The target is the DUF7344 domain-containing protein from Haladaptatus halobius.

Target sequence: MDDKHLEPNDISIDTLITVLSNEHRRIILAYLLQENDPALLEELIDCIVREFQPDGEVRQNELRTFTALKLQHVHLPLMDDVGIIEYDTGLKTVEGMDAIELAKPYLEFVRQNNSK

Starting minibinder sequence: NEEEEEEEWKIYVLINYKLQLVLYFKNENGEAVEFIYDVSEEDRELAREYYEDDEGPPIVFTSKGPPSDELSEEVIRKFREVVRRRLRRR

Folding the sequences together gives this model.
Amino acid sequence: MDDKHLEPNDISIDTLITVLSNEHRRIILAYLLQENDPALLEELIDCIVREFQPDGEVRQNELRTFTALKLQHVHLPLMDDVGIIEYDTGLKTVEGMDAIELAKPYLEFVRQNNSK
Amino acid sequence: NEEEEEEEWKIYVLINYKLQLVLYFKNENGEAVEFIYDVSEEDRELAREYYEDDEGPPIVFTSKGPPSDELSEEVIRKFREVVRRRLRRR
């Protein structure tokens, strides 16, 4: 039992910053927040691959395979562990937890300052 | 070549958030198998540094043979050298 006054939405600002520090994790959160919650793992992979279409010799299949591996082994487990999403490895689904709302203002700020 | 006796396998290697090695073998037919290995004590700091680096292109190897313990050992050895070179350039 954790006695740090934890509520479902109580992730530290440092943890939130860590989650938001990676572009793929920001894309995942934005996708879920656009009424795409719950999402299939394949939908998240498609979303990221679409955003990072390679210009060079990198094959689209290699990009997709590596993206899938990073999501499954790095990003989704990290985000699930800190409580901002729930990742079901058996169903391959991702749900935003209540804490995902904490990311909204930061995602909007980044988009407004990097769009255009 | 009618026999197609050797399938090309790609081996994607990464460090997961628990600091374990993930070797993902995929052939041209889309067949895939995944192995997860604990990182040796000797390599633990290298693995942590690589995981925290969070950059660079994927590390992928190619083999003409199917997954095997010998291939995994060879891939891990090569992965270690690639990671050392990447981190040294920092």
């Amino acid at each position: 039992m954790d006695d740090k006054h934890l509520e479902p939405n109580d992730i530290s600002i440092d943890t939130l910053i860590t989650v938001l520090s990676n572009e793929h994790r920001r894309i995942i959160l934005a996708y879920l927040l656009q009424e795409n919650d719950p999402a299939l793992l394949e939908e998240l992979i498609d979303c990221i691959v679409r955003e990072f279409q390679p210009d060079g010799e990198v094959r689209q299949n290699e990009l997709r395979t590596f993206t899938a591996l990073k999501l499954q082994h790095v990003h989704l487990p990290l985000m699930d562990d800190v409580g901002i999403i729930e990742y079901d490895t058996g169903l391959k689904t991702v749900e935003g937890m209540d804490a995902i709302e904490l990311a909204k203002p930061y995602l909007e700020f980044v988009r407004q300052n990097n769009s255009k | 070549n009618e026999e197609e006796e050797e399938e090309e396998w790609k081996i994607y290697v990464l460090i997961n958030y628990k600091l374990q090695l993930v070797l993902y073998f995929k052939n041209e037919n889309g067949e895939a198998v995944e192995f997860i290995y604990d990182v040796s004590e000797e390599d633990r700091e290298l693995a942590r540094e690589y995981y925290e680096d969070d950059e660079g292109p994927p590390i992928v190897f190619t083999s003409k043979g199917p997954p095997s313990d010998e291939l995994s050992e060879e891939v891990i050895r090569k992965f270690r050298e690639v990671v050392r070179r990447r981190l040294r350039r920092r």

All structures and binding outcomes here are computed predictions, not measurements.

## p.Tyr12His/p.Glu34Asp

In the starting design, the first template, Tyr12 on strand 1 rests against target Thr65 and Leu69, and Glu34 on strand 3 hydrogen-bonds to target His73. The pair is predicted to weaken binding. Both new residues keep those partners, but binder Lys26 loses its hydrogen bond to target Thr65, and binder Tyr51 leaves target Val74. The smaller side chains may fit less snugly, though neither can be singled out.

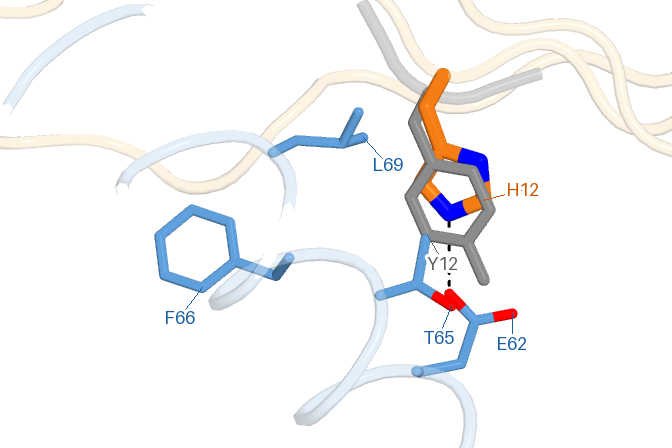
p.Tyr12His with target Glu62, Thr65, Phe66 and Leu69, showing the old side chain in gray, the new in orange and target residues in blue. These views use one predicted model apiece and draw its polar contacts as dashes; a bond that most other predictions lack is treated as absent in the text.

## p.Lys10Tyr/p.Glu34Arg

Binder Lys10, on strand 1, forms a salt bridge with target Glu62, while Glu34 bonds to target His73. Computationally, this mutant binds less well than the template. Arg34 retains the hydrogen bond, but Tyr10 finds no lasting partner. Losing touch with Glu62 or reversing the charge at position 34 could be responsible.

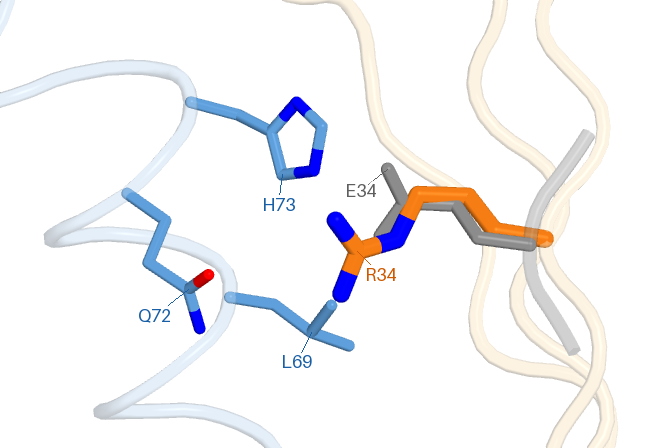
p.Glu34Arg beside target Leu69, Gln72 and His73.

## p.Tyr12Glu/p.Tyr17Ser

Binder Tyr12 covers target Thr65 and Leu69. Tyr17, in the loop after strand 1, lies against target Pro77 and Asp81 and shares a backbone hydrogen bond with target His73. Swapped into the template, these mutations severely impair predicted binding. The mutant cannot be placed reliably on the target, so its contacts are unknown. Replacing two large rings with an acid and a small polar group plausibly removes too much nonpolar surface.

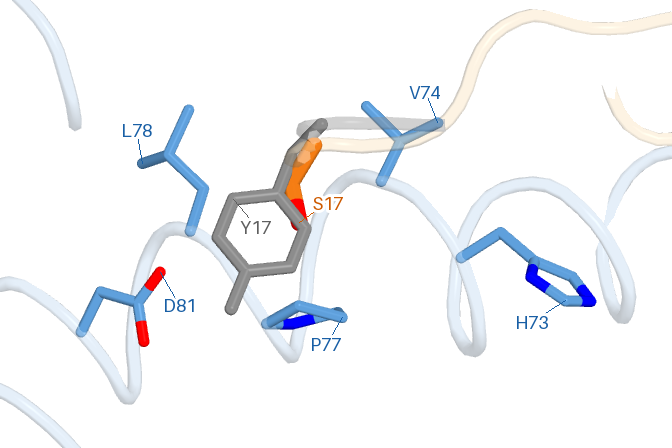
p.Tyr17Ser with target His73, Val74, Pro77, Leu78 and Asp81.

## p.Pro58Leu

Binder Pro58 sits in a loop, against target Phe66. The computed verdict is essentially unchanged binding. Leucine keeps Phe66 and also reaches target Leu69, so either nonpolar residue seems adequate. The template keeps proline.

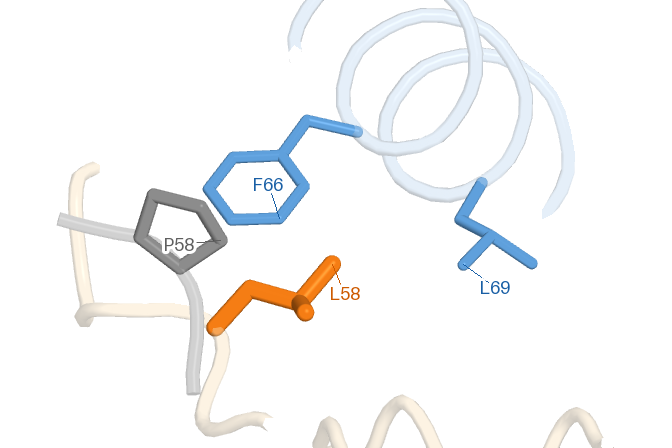
p.Pro58Leu beside target Phe66 and Leu69.

## p.Tyr17Leu

Binder Tyr17 touches target Pro77 and Asp81, and its backbone bonds to target His73. With leucine here, the binder is predicted to be neither tighter nor weaker. The backbone bond survives, as does the Pro77 contact, while target Leu78 replaces Asp81 as a partner. Nonpolar bulk appears sufficient without a ring.

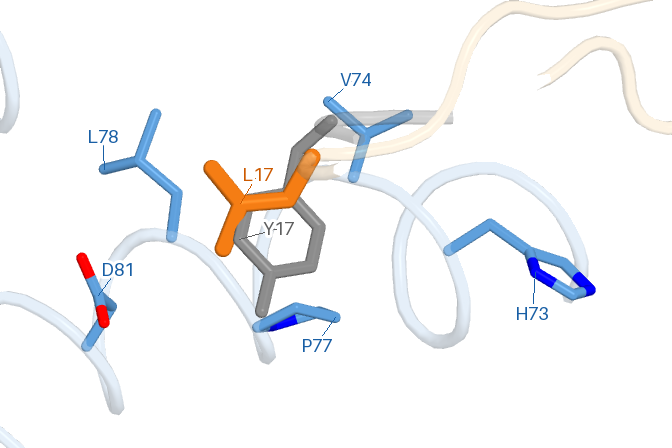
p.Tyr17Leu with target His73, Val74, Pro77, Leu78 and Asp81.

## p.Asn16Ser

Binder Asn16, on strand 1, leans against target His73. The mutation is predicted to strengthen binding, and this mutant becomes the template. Serine touches the same histidine, so the contacts alone do not explain the gain. A smaller side chain may let the strand settle more comfortably against the target helix.

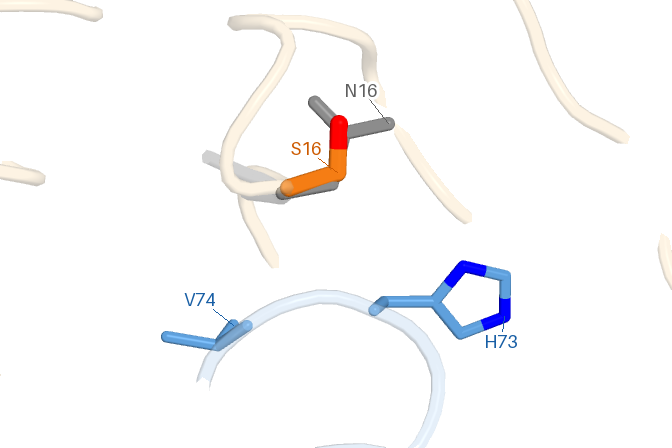
p.Asn16Ser beside target His73 and Val74.

## p.Glu4Phe

Binder Glu4 lies in a loop near the N-terminus, with no persistent target contact. In the model, the mutant binds comparably to the template. Phenylalanine also stays clear of the target, which probably explains why such different chemistry matters so little.

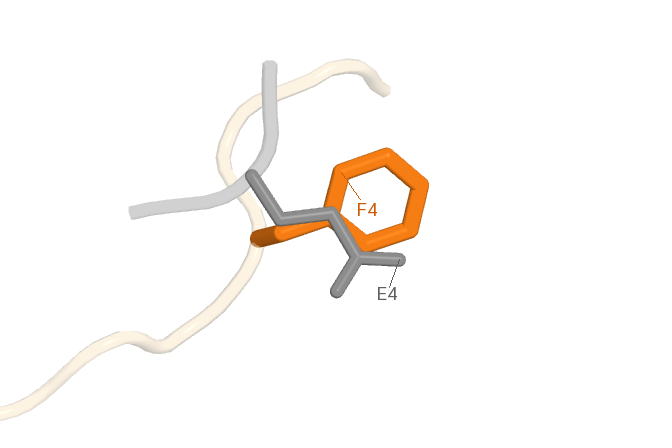
p.Glu4Phe, with no target residue near enough to draw.

## p.Tyr12Met/p.Tyr24Leu

In the current template, Tyr12 touches target Thr65, Phe66 and Leu69, and Tyr24 on strand 2 touches Thr65 and Leu69. Swapping in both mutations does not appreciably alter predicted binding. Met12 adds target Glu62, while Leu24 keeps only Leu69. Binder Leu14, Tyr17 and Val22 gain contacts with target Lys70, Val74 and Leu69, respectively. Flexible nonpolar side chains seem able to stand in for both rings.

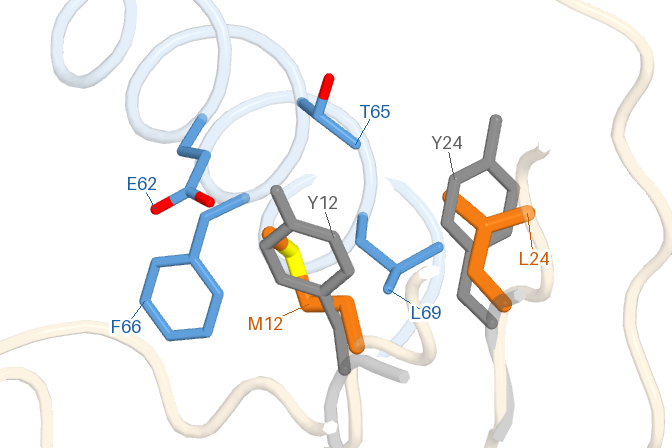
p.Tyr12Met/p.Tyr24Leu with target Glu62, Thr65, Phe66 and Leu69.

## p.Tyr24Phe

This mutation removes the hydroxyl from binder Tyr24, which rests on target Thr65 and Leu69. The predicted verdict is unchanged binding. Phenylalanine keeps both contacts, suggesting that the hydroxyl contributes little.

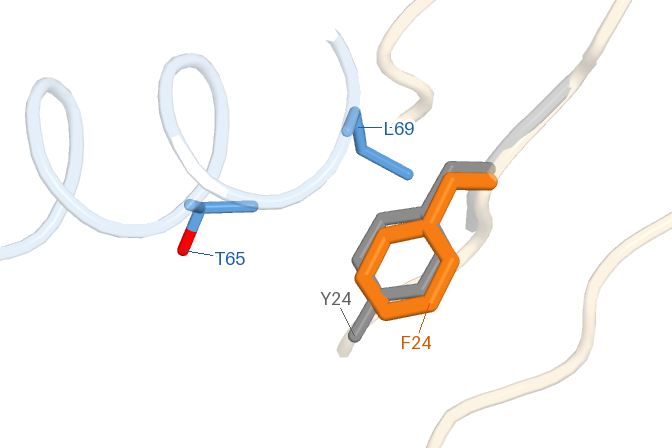
p.Tyr24Phe against target Thr65 and Leu69.

## p.Tyr24Phe/p.Glu55Ser

Binder Tyr24 meets target Thr65 and Leu69, whereas Glu55, in a loop, has no stable partner. Once both are replaced, the binder is expected to hold about as tightly as before. Phe24 keeps its contacts and Ser55 remains unengaged. The binder shifts, bringing its Tyr12 to target Glu62 and its Leu14 to target Phe66, without evident benefit.

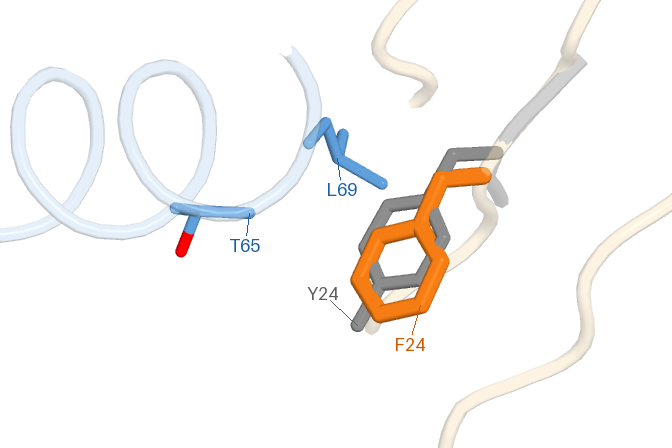
p.Tyr24Phe from the double mutant, with target Thr65 and Leu69.

## p.Lys10Met

Binder Lys10 pairs its charge with target Glu62. The mutation leaves predicted binding much as it is. Methionine cannot form the salt bridge but still lies against Glu62, so a long, flexible side chain may be enough here, charged or not.

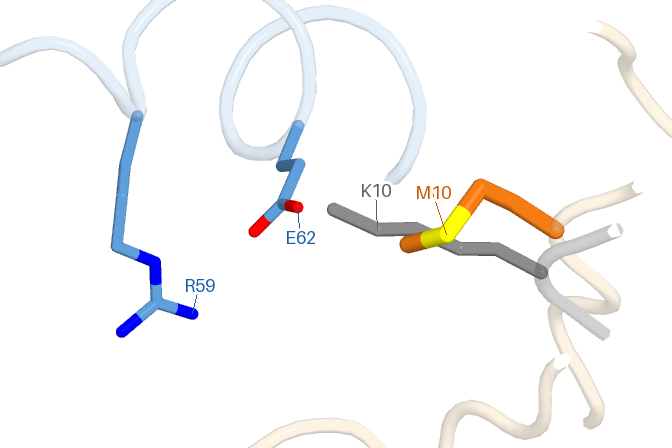
p.Lys10Met near target Arg59 and Glu62.

## p.Tyr51Phe/p.Val60Tyr

Binder Tyr51, on helix 1, contacts target Val74, and Val60, on strand 4, contacts target Phe66. Computationally, this mutant binds on a par with the template. Phe51 stays on Val74. Tyr60 leaves Phe66 and only grazes target Glu62, against which binder Lys10 now also rests. Neither the hydroxyl at 51 nor the valine's contact appears essential.

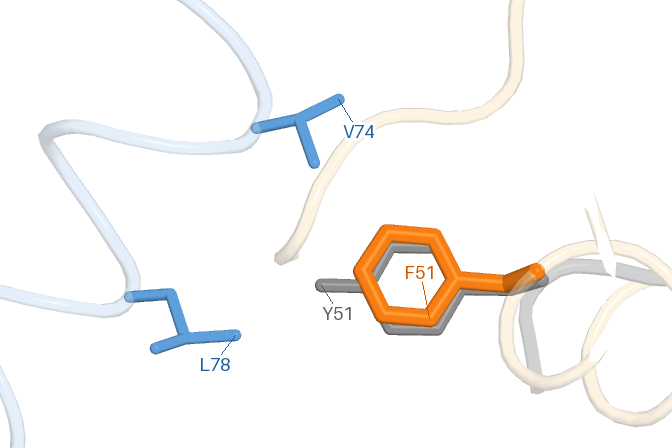
p.Tyr51Phe beside target Val74 and Leu78.

## p.Glu34Pro/p.Glu55Leu

Binder Glu34 hydrogen-bonds to target His73, and Glu55 has no regular contact. Placed in the template, the pair makes little difference to predicted binding. Neither new residue engages the target. However, binder Glu52 gains a salt bridge with target Arg25, and binder Lys10 and Tyr12 settle against target Glu62. These gains may offset the lost hydrogen bond, or that bond may be worth little.

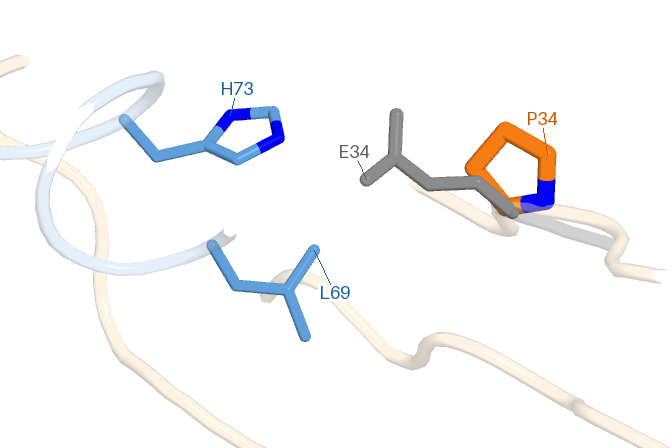
p.Glu34Pro near target Leu69 and His73.

## p.Tyr12Lys/p.Glu55Asn

Binder Tyr12 spans target Thr65, Phe66 and Leu69, while Glu55 is unengaged. The model's verdict is reduced binding. Lys12 keeps those neighbors and adds a salt bridge to target Glu62, but binder Lys26 loses its bond to Thr65. Asn55 makes no lasting contact. A charge may be poorly suited to the largely nonpolar patch under position 12, although the mutations are not tested separately.

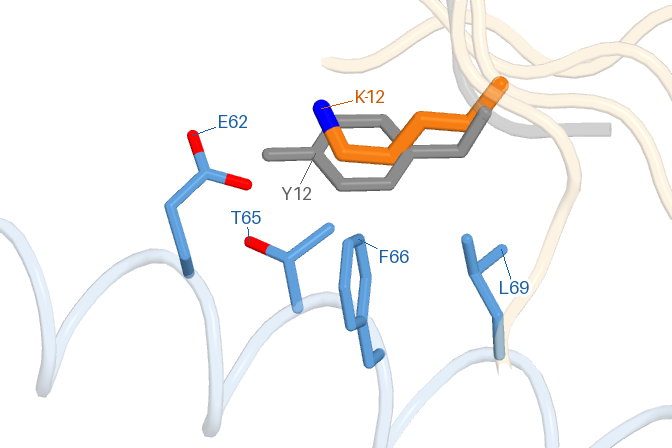
p.Tyr12Lys with target Glu62, Thr65, Phe66 and Leu69.

## p.Lys26Arg/p.Tyr51Phe

Binder Lys26, on strand 2, hydrogen-bonds to target Thr65, and Tyr51 touches target Val74. With both mutations introduced, the binder is predicted to be no tighter and no weaker. Both interactions persist, as suits conservative changes that preserve a hydrogen-bond donor and a ring.

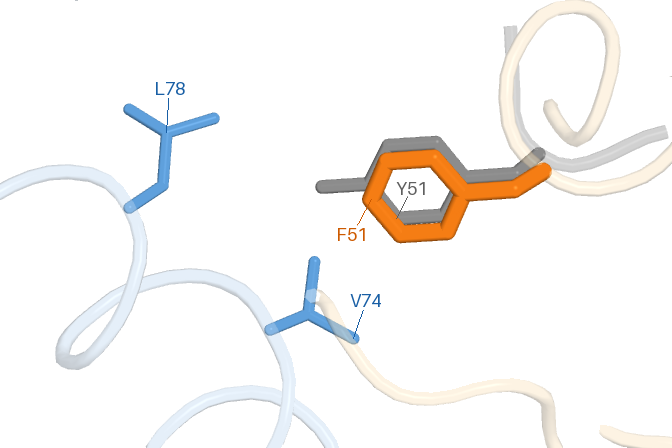
p.Tyr51Phe with target Val74 and Leu78.

## p.Tyr12Phe/p.Ser16Tyr

Binder Tyr12 lies over target Thr65, Phe66 and Leu69, and Ser16 sits against target His73. Together the mutations are predicted to weaken binding sharply. Phe12 keeps its partners and adds target Glu62, while Tyr16 extends from His73 to target Pro77. Crowding at position 16 is a plausible cause, given that shrinking this residue helps, but this mutant alone cannot establish it.

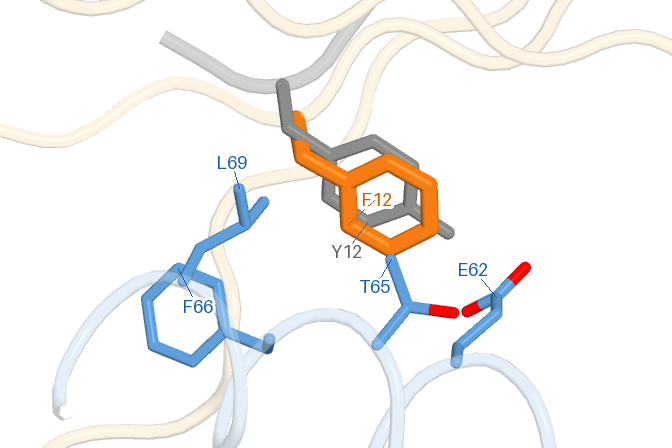
p.Tyr12Phe from the double mutant, with target Glu62, Thr65, Phe66 and Leu69.

## p.Lys26Glu/p.Glu55Arg

Binder Lys26 donates a hydrogen bond to target Thr65, and Glu55 has no consistent partner. Computationally, this mutant binds more favorably than the template, and replaces it. Glu26 only brushes Thr65, while Arg55 forms a backbone-to-backbone hydrogen bond with target Asp55. The binder shifts, with its Tyr12 reaching target Glu62 and its Leu14 reaching target Phe66 and Lys70.

A positive charge may suit the acidic target loop around Asp55, where serine, leucine and asparagine make no lasting contact. Still, the new bond involves only backbone atoms, and neither mutation can be credited alone.

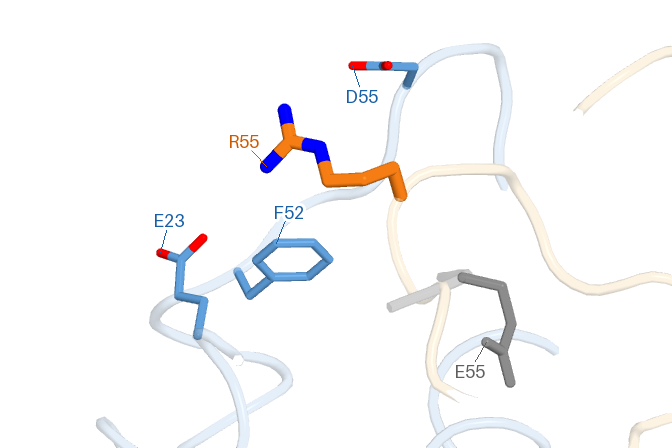
p.Glu55Arg near target Glu23, Phe52 and Asp55, with the old binder laid onto the new pose.

## p.Val60Asn

In the new template, Val60 rests against target Glu62. Swapping in asparagine leaves modelled binding about the same. Its amide hydrogen-bonds to Glu62, while binder Pro58 loses contact with target Leu63. The polar gain and nonpolar loss may cancel.

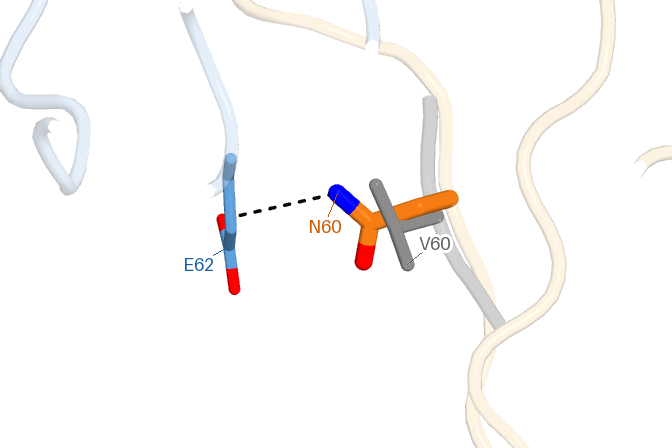
p.Val60Asn beside target Glu62.

## p.Tyr12Phe

Binder Tyr12 now touches target Glu62, Thr65, Phe66 and Leu69. The computed verdict is unchanged binding. Phenylalanine keeps all of these contacts, so the hydroxyl seems dispensable. This points to p.Ser16Tyr as the likely problem in the earlier double mutant, although the template has since changed.

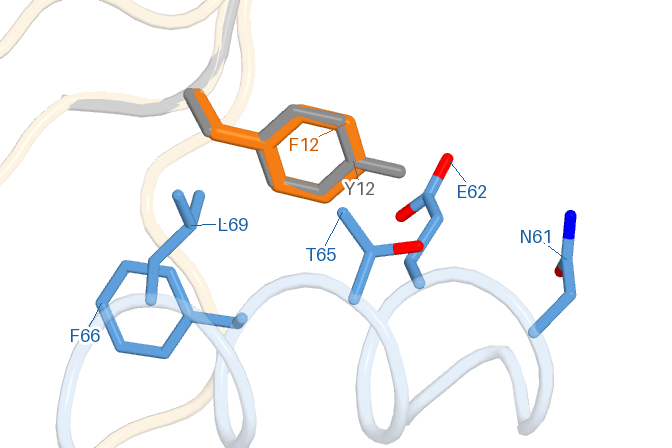
p.Tyr12Phe with target Asn61, Glu62, Thr65, Phe66 and Leu69.

## What this target wants from a binder

The best design carries p.Asn16Ser/p.Lys26Glu/p.Glu55Arg. It is predicted to bind far better than the starting design, with a confidently modelled interface.

Final sequence: NEEEEEEEWKIYVLISYKLQLVLYFENENGEAVEFIYDVSEEDRELAREYYEDDRGPPIVFTSKGPPSDELSEEVIRKFREVVRRRLRRR

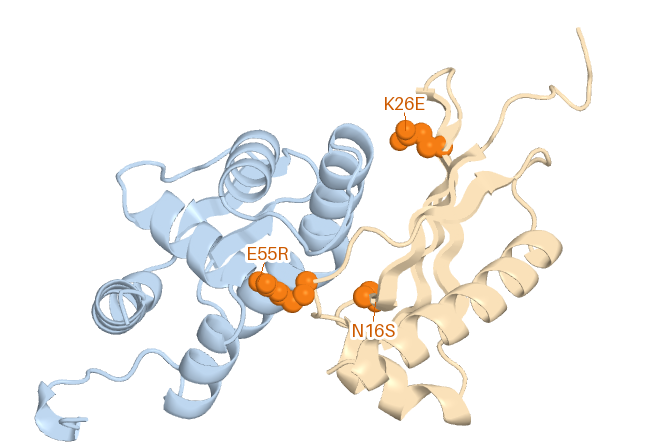
The final complex, with the target in pale blue, the binder in pale orange and side chains that differ from the start as orange spheres.

The predictions favor a nonpolar strand face laid over target Thr65, Phe66, Leu69 and His73. Binder Tyr12, Leu14, Val22 and Tyr24 supply it, helped by Pro58 on target Phe66 and Tyr51 on target Val74. Binder position 12 accepts tyrosine, phenylalanine or, alongside Leu24, methionine. Position 24 accepts either ring or that leucine, position 51 either ring, and position 58 proline or leucine. A small residue is favored at 16, next to tyrosine or leucine at 17, whose backbone bonds to target His73.

The binder's loop from 52 to 55 provides polar anchoring. Its Glu52 pairs with target Arg25, and its Asp54 pairs with target Lys70 and hydrogen-bonds to target Asn22 and His75, though neither residue is varied. Binder Arg55 is favored in combination with Glu26. The salt bridge from binder position 10 and the hydrogen bonds from 26 and 34 appear expendable.

The predictions argue against a bulky ring at binder position 16, charged or small polar residues at 12, and stripping the rings from 12 and 17 together, though each warning comes from double mutants. Extra contacts alone do not reliably improve predicted binding.